Q: The target is a Big-1 domain-containing protein from Planctomycetota, possibly a single domain of it.

Target sequence: MKLVNRKSMFFYLMCIGILFMNSCAQTPPYGEAIKIIVTPHKLSICSGSEDTIFVKLLDKEGGPLFGMEVKAVSTSPTVATVTPGALTDATGKATFTVKGISPGATTIVLSVAGQKATMEVIFIEH

Starting minibinder: SFRERMKEMAAQVDDPFELIDLIGLLIRNARAFRDDPEIRRKYLEAIEIYMERLVEAIEEEEEANQ

The predicted pose of the binder on its target:
């Protein structure tokens, strides 16, 4: 087992403890490689209508991710459906259509390249 | 699949200079993920696809200029 040679041991040494990481310093496992930005953050529509959401993907340096497949799932598809997948364009943007089916609330869950980002998107009927 | 969708996207671009710009963006994306082999490998595959398309587009332009 040669990987032990490295010093990057600090990761099991921990920082360890450190893990511990104090509110600001106590971080969960290292963050995700892809930053997922959904616009809008909230969508309020009447049932039976359609609207568009945009997902922008950025790397850790803020650069756009071209050609990434973003998958989307509605947790309550009887309330609203969403385009199941789209590729990002050269600006890092993928477009999804949300279609209201019946009154209620649902959450759209987005998945990218084996990394899952869960966010709460609630459609509120008024 | 990813490979098929990338080929479809690349096939829609005919201008060799636009293809060069897109390849540059893909290279930058691959560099940004040097610590994530799975994502980096997908970008390297995309670069291969766009390079093949670039060669085709140049050949088409040369034939059109005969």
């Amino acid at each position: 087992m040669k990987l032990v040679n490295r010093k990057s041991m600090f990761f099991y040494l921990m920082c360890i403890g450190i893990l511990f990481m104090n509110s600001c310093a106590q971080t969960p496992p290292y963050g995700e490689a892809i930053k997922i930005i959904v616009t809008p953050h909230k969508l309020s529509i009447c049932s039976g209508s359609e609207d568009t959401i945009f997902v922008k993907l950025l790397d850790k340096e803020g650069g756009p991710l071209f050609g990434m497949e973003v998958k989307a799932v509605s947790t309550s598809p009887t309330v609203a459906t969403v385009t199941p997948g789209a590729l990002t364009d050269a600006t890092g943007k993928a477009t999804f259509t949300v279609k209201g089916i019946s009154p209620g609330a649902t959450t759209i869950v987005l998945s990218v390249a084996g990394q899952k980002a869960t966010m709460e998107v609630i459609f509120i009927e008024h | 699949s990813f490979r098929e969708r990338m080929k479809e996207m690349a096939a829609q671009v005919d201008d060799p200079f636009e293809l060069i710009d897109l390849i540059g963006l893909l290279i930058r994306n691959a560099r940004a993920f040097r610590d994530d082999p799975e994502i980096r490998r997908k970008y390297l595959e995309a670069i291969e696809i766009y390079m093949e398309r670039l060669v085709e587009a140049i050949e088409e332009e040369e034939e059109a200029n005969q």

A: All structures and binding changes here are computed predictions, not experimental observations.

Q: The first step is Y43W. Should I prioritize it when choosing which binders to make?

A: No, predicted binding falls sharply, so the starting design stays. The binder's Y43, in helix 3, hydrogen-bonds to the backbone of target F66 and rests against M68. With tryptophan, no reliable bound arrangement emerges. The larger ring lacks tyrosine's hydroxyl and probably cannot fit while making the same bond.

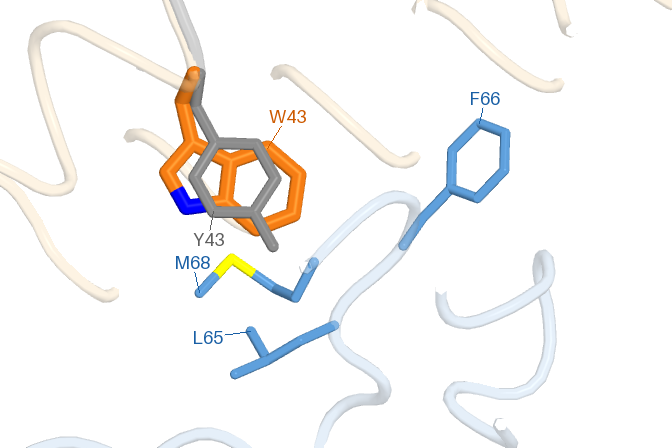
Y43W laid onto the earlier pose near target L65, F66 and M68, with the old side chain gray, the new one orange and target residues blue. In every panel, a dashed line is a polar contact in that particular model; only those that persist from model to model count as bonds in the text.

Q: Is the L22K variant worse at binding than the best design so far?

A: No, it is predicted to be about equivalent, and is not kept. The binder shifts, but lysine at this helix 2 position lies against target F66 as leucine does. Its long carbon stem may stand in for leucine's greasy surface.

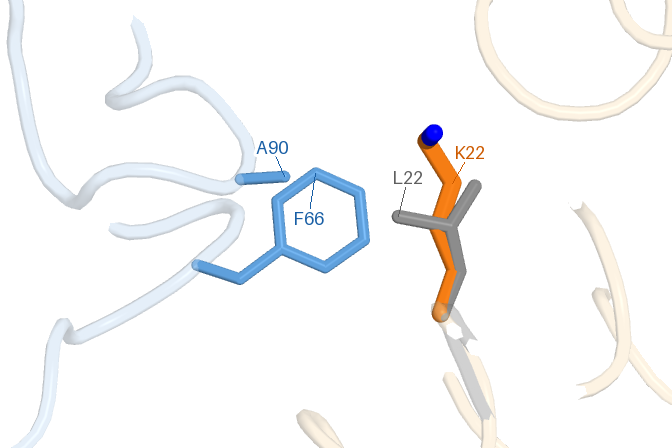
L22K near target F66 and A90, with the old binder laid onto the new pose.

Q: Is R40H/L44Y favourable or unfavourable for binding?

A: Favourable in the prediction, and it becomes the best design so far. Neither helix 3 position has a steady target contact beforehand; afterwards H40 still has none and Y44 only grazes target F20. The binder repositions, however: its P16 meets target Y12, its F17 meets F11 and Y12, and its M6 eases off G67. The new hydrophobic contacts may explain the gain, but neither edit can be credited alone.

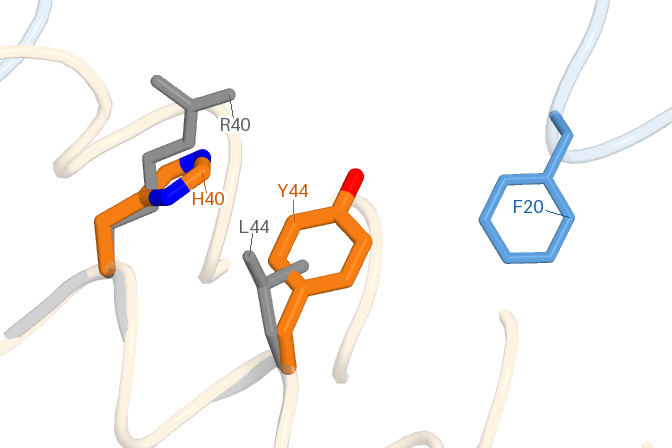
R40H/L44Y near target F20, with the old binder laid onto the new pose.

Q: In what direction, if any, would M6I move binding?

A: Predicted binding stays about where it is, and the edit is left out. In helix 1, methionine brushes target G67 and L87, while isoleucine sits more firmly on L87. The binder's D35 also reaches target Y30. This spot seems to accept either medium-sized hydrophobic residue.

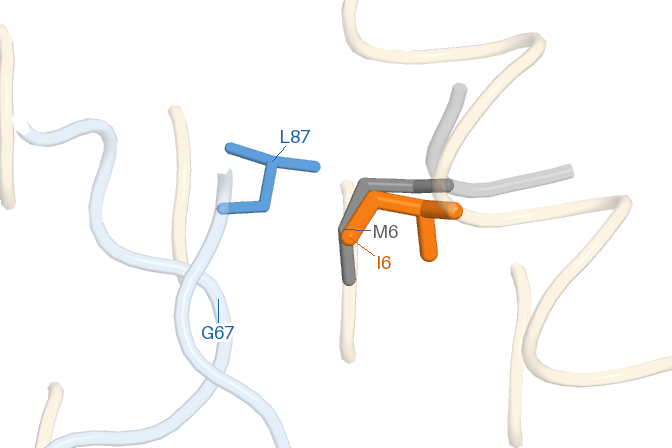
M6I near target G67 and L87.

Q: Real talk, is A32L bad news for binding?

A: No, good news: predicted binding rises, and the edit carries forward. Alanine in helix 2 touches target Y30, whereas leucine leans on D59, perhaps covering more surface. The binder's R28 loses its salt bridges to target D59 and E61, so those pairs appear dispensable. The contacts do not fully explain the gain.

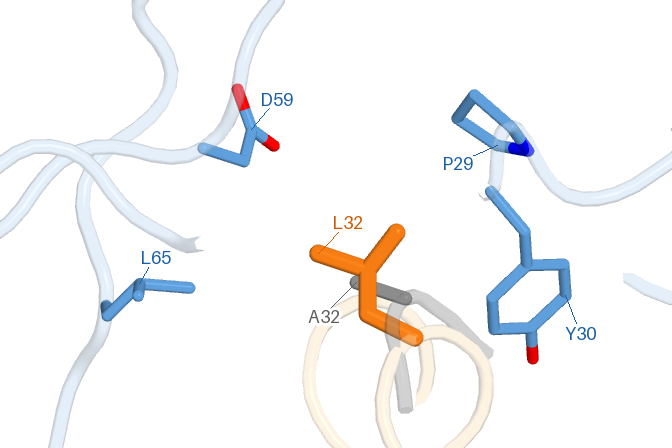
A32L near target P29, Y30, D59 and L65.

Q: Does M6F/R34Q deserve priority?

A: No, predicted binding drops, and both edits are set aside. The binder's M6 rests on target L87, and phenylalanine extends that contact to F66 and G67. In the binder's loop, R34 skims target Y30, while glutamine holds no steady contact. The rigid ring may crowd the site despite touching more, though the loop edit could also be responsible.

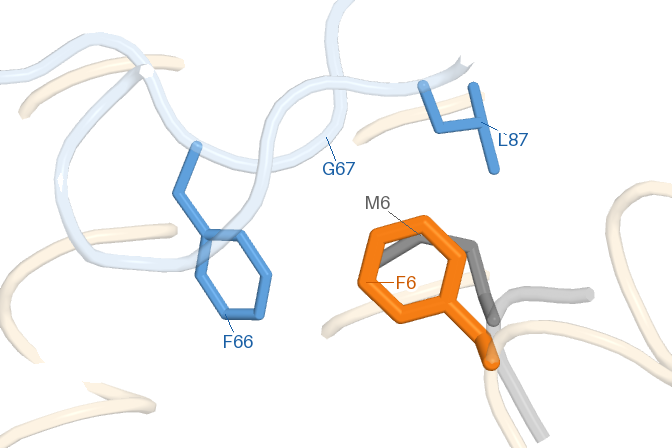
M6F near target F66, G67 and L87.

Q: Does F2Y/F17G/I58A bind worse than the best design so far?

A: No, it is predicted to bind better, and all three edits are kept. In helix 1, tyrosine retains phenylalanine's contact with target L87 and adds a hydrogen bond to the G67 backbone. Glycine in helix 2 gives up target F11 and Y12, and alanine in helix 3 gives up target M9 and Y12. Elsewhere, binder D35 gains target Y30 and binder F33 leaves L65.

The new hydrogen bond is a plausible cause, but is not isolated. The contacts around target Y12 look expendable after all.

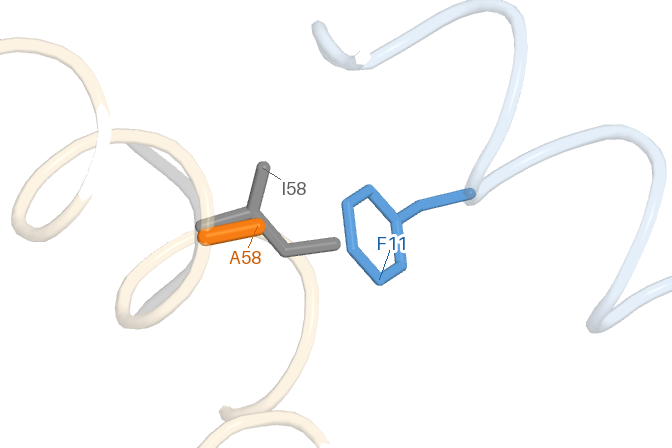
I58A near target F11, with the old binder laid onto the new pose.

Q: Would you call L22M/N29W favourable or unfavourable?

A: Strongly unfavourable in the model, which finds no dependable pose, so the pair is dropped. Both sit in helix 2, where L22 touches target F66, and N29 hydrogen-bonds to the backbone of P64 and F66 while lying against L65. Since position 22 tolerates lysine, suspicion falls on replacing a small, bonded amide with bulky tryptophan.

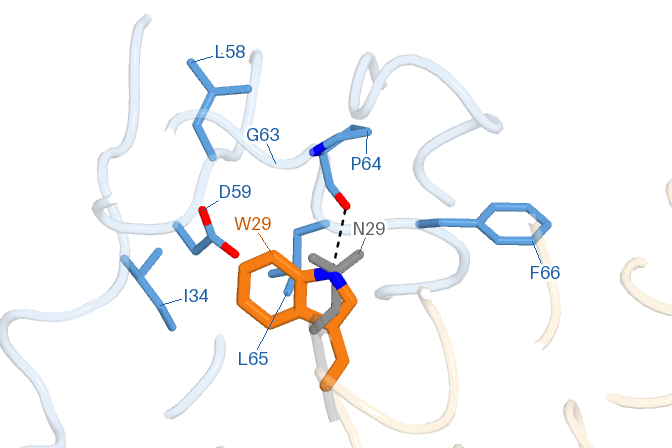
N29W near target P64, L65 and F66.

Q: Which way, if any, would F33I/R34Y/E62Q move binding?

A: Steeply downward, as predicted, and none is kept. At the end of helix 2, F33 covers target I34 and M68, while isoleucine covers I34 and L65. Binder position 34 goes from grazing target P28 to resting on Y30. Position 62, in helix 3, trades a faint touch on target K7 for others on V4, N5 and S8. Binder R28 regains its salt bridges to D59 and E61. Losing the aromatic ring over M68 may be costly, but the edits cannot be separated.

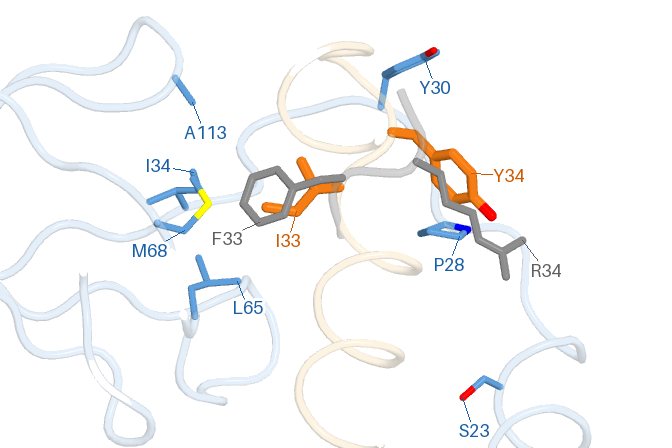
F33I/R34Y near target Y30, I34, L65 and M68.

Q: Is M6A/L26R bad news for binding?

A: Yes, predicted binding suffers badly, with no trustworthy pose, and the design stays as it is. The binder's M6 lies against target G67 and L87, and its L26, in helix 2, against F66. Alanine removes hydrophobic surface and arginine brings charge to a greasy patch; either could be to blame.

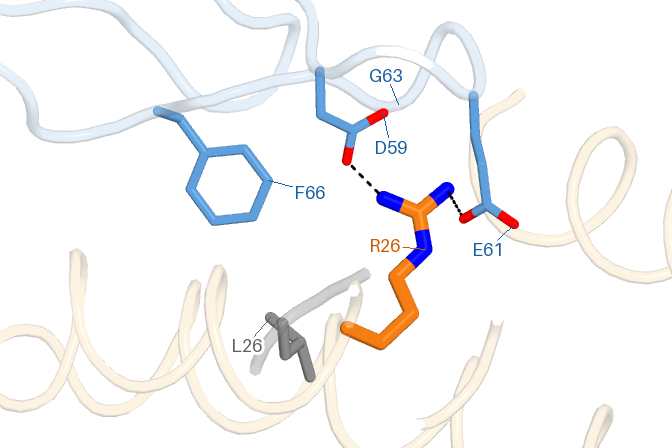
L26R near target D59, E61, G63 and F66.

Q: Should I put N29M/L32W/R34F high on my list?

A: No, predicted binding is much weaker, and it is not adopted. Methionine touches target L65 and M68 but forfeits N29's backbone hydrogen bonds. Binder position 32 goes from brushing target D59 and L65 to pressing on P28 and D59, and position 34 loses its slight touch on P28. Binder Y43 gains target G67 and a bond to the M68 backbone, while binder L25 and I39 lose P64 and M68, respectively. The added contacts probably cannot replace the asparagine's bonds.

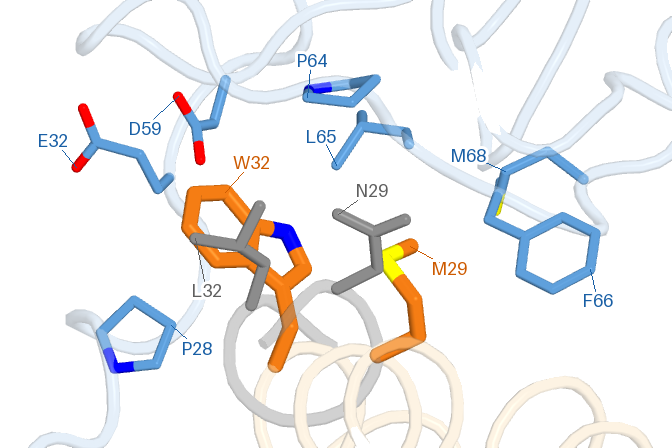
N29M/L32W near target P28, D59, P64, L65, F66 and M68.

Q: Is L54V a worse binder than the best design so far?

A: No, the prediction is about level, and leucine stays. It has no steady target contact from helix 3, whereas valine touches target Y12, and binder D35 slips off Y30. Both contacts seem peripheral.

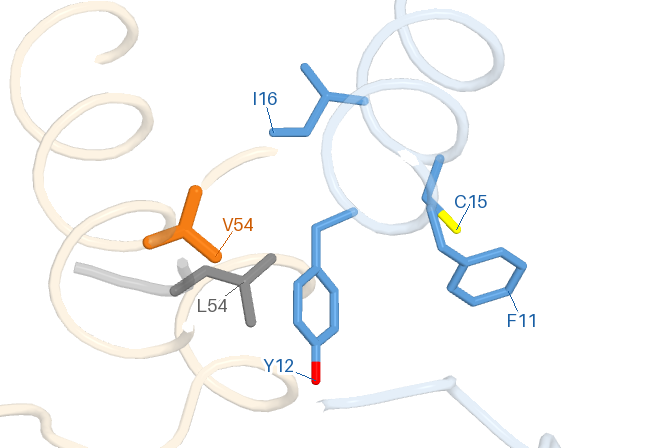
L54V near target F11, Y12, C15 and I16.

Q: Is N29I/R31W favourable or unfavourable?

A: Unfavourable by prediction, so it is not carried forward. Isoleucine lies against target L65 and F66, but its side chain cannot hydrogen-bond. Also in helix 2, R31 skims target S23 and Q26, while tryptophan bonds to the Q26 backbone. Binder Y43 adds a bond to the M68 backbone. These new bonds apparently do not make up for those of N29.

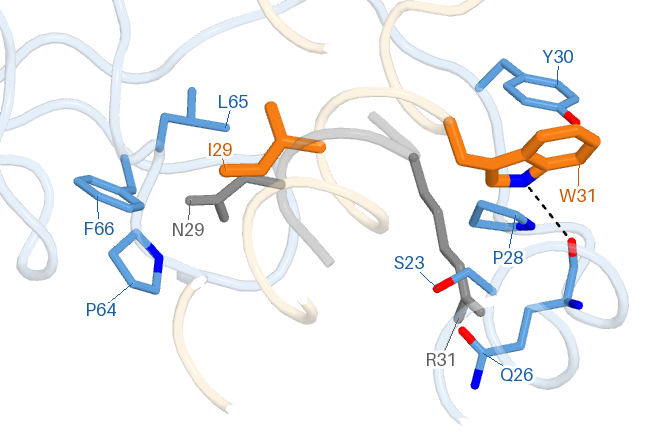
N29I/R31W near target S23, Q26, P64, L65 and F66.

Q: Where would M9I/N29W/M51Y take binding?

A: Far downward in the model, with no credible pose, and all three are discarded. Beforehand, the binder's M9 in helix 1 contacts target F66 and D89, its N29 bonds to the P64 and F66 backbone, and its M51 in helix 3 grazes I16. N29W is the likely culprit, since both variants carrying it lose their pose, though it never appears alone.

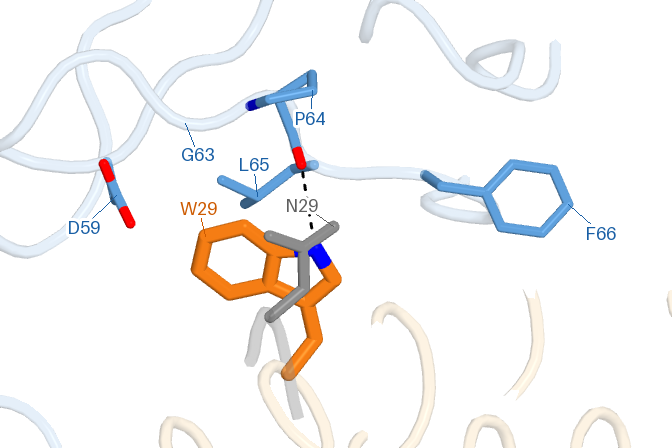
N29W near target D59, G63, P64, L65 and F66.

Q: Real talk, is D35K bad news?

A: No, it is neutral news for predicted binding, and aspartate stays. This binder loop residue rests on target Y30, while lysine finds no steady partner. Neither the contact nor the charge seems to matter much.

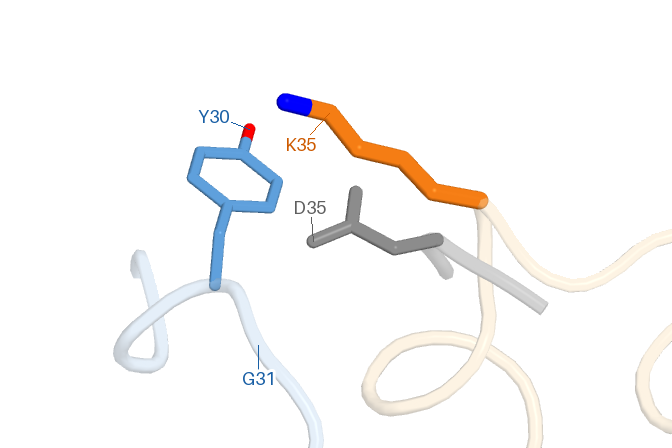
D35K near target Y30 and G31.

Q: Should I prioritize R5Q/L25E/R34L?

A: No, predicted binding falls a long way, and the edits are not kept. In helix 1, glutamine still touches target L87 but loses R5's salt bridge to E69. In helix 2, L25 covers target P64 and F66, whereas glutamate hardly reaches F66. Binder position 34 loses its faint contact with P28. The broken charge pair and the acid beside a hydrophobic ring are both plausible causes.

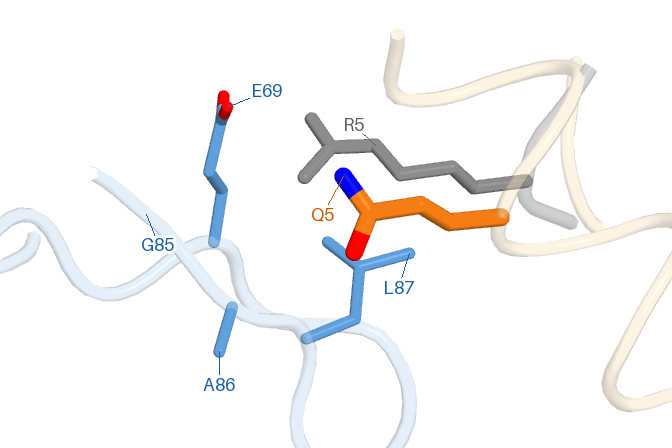
R5Q near target E69 and L87.

Q: Which design comes out best overall?

A: The one carrying F2Y/F17G/A32L/R40H/L44Y/I58A. It is predicted to bind far better than the start, with a confidently modelled interface.

Final sequence: SYRERMKEMAAQVDDPGELIDLIGLLIRNARLFRDDPEIHRKYYEAIEIYMERLVEAAEEEEEANQ

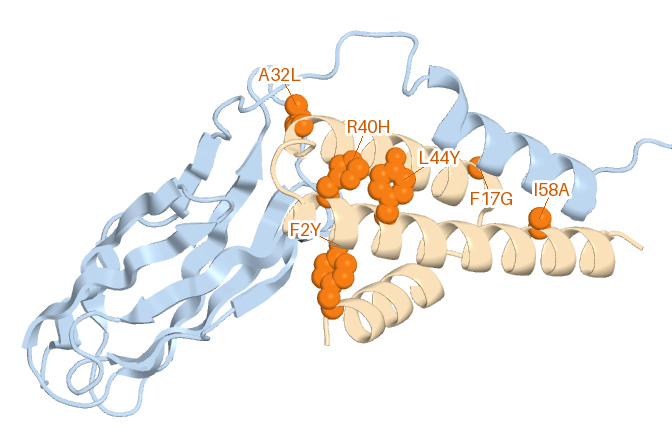
The final complex, with the target pale blue, the binder pale orange and side chains that differ from the start as orange spheres.

Q: What does this target want from a binder?

A: The predictions favor a hydrophobic cradle around target F66, built from binder M9, L22, L25, L26, Y43 and Y50. They also favor hydrogen bonds to the neighbouring target backbone: N29 to P64 and F66, Y43 to F66, and Y2 to G67. Around that centre, binder F33 and I39 cover target M68, a medium-sized hydrophobic residue at position 6 meets L87, and R5 and K42 pair with E69. Leucine is preferred to alanine at binder position 32, while positions 22, 35 and 54 show some latitude.

The clearest thing to avoid is tryptophan at binder position 43. Variants that replace N29, put charge at 25 or 26, or remove R5 or F33 also fare poorly in the predictions, although that evidence comes from combined edits. So do those changing R34, despite its slight contacts. Extra contacts at the rim seem a poor trade for the backbone bonds and close packing around target F66.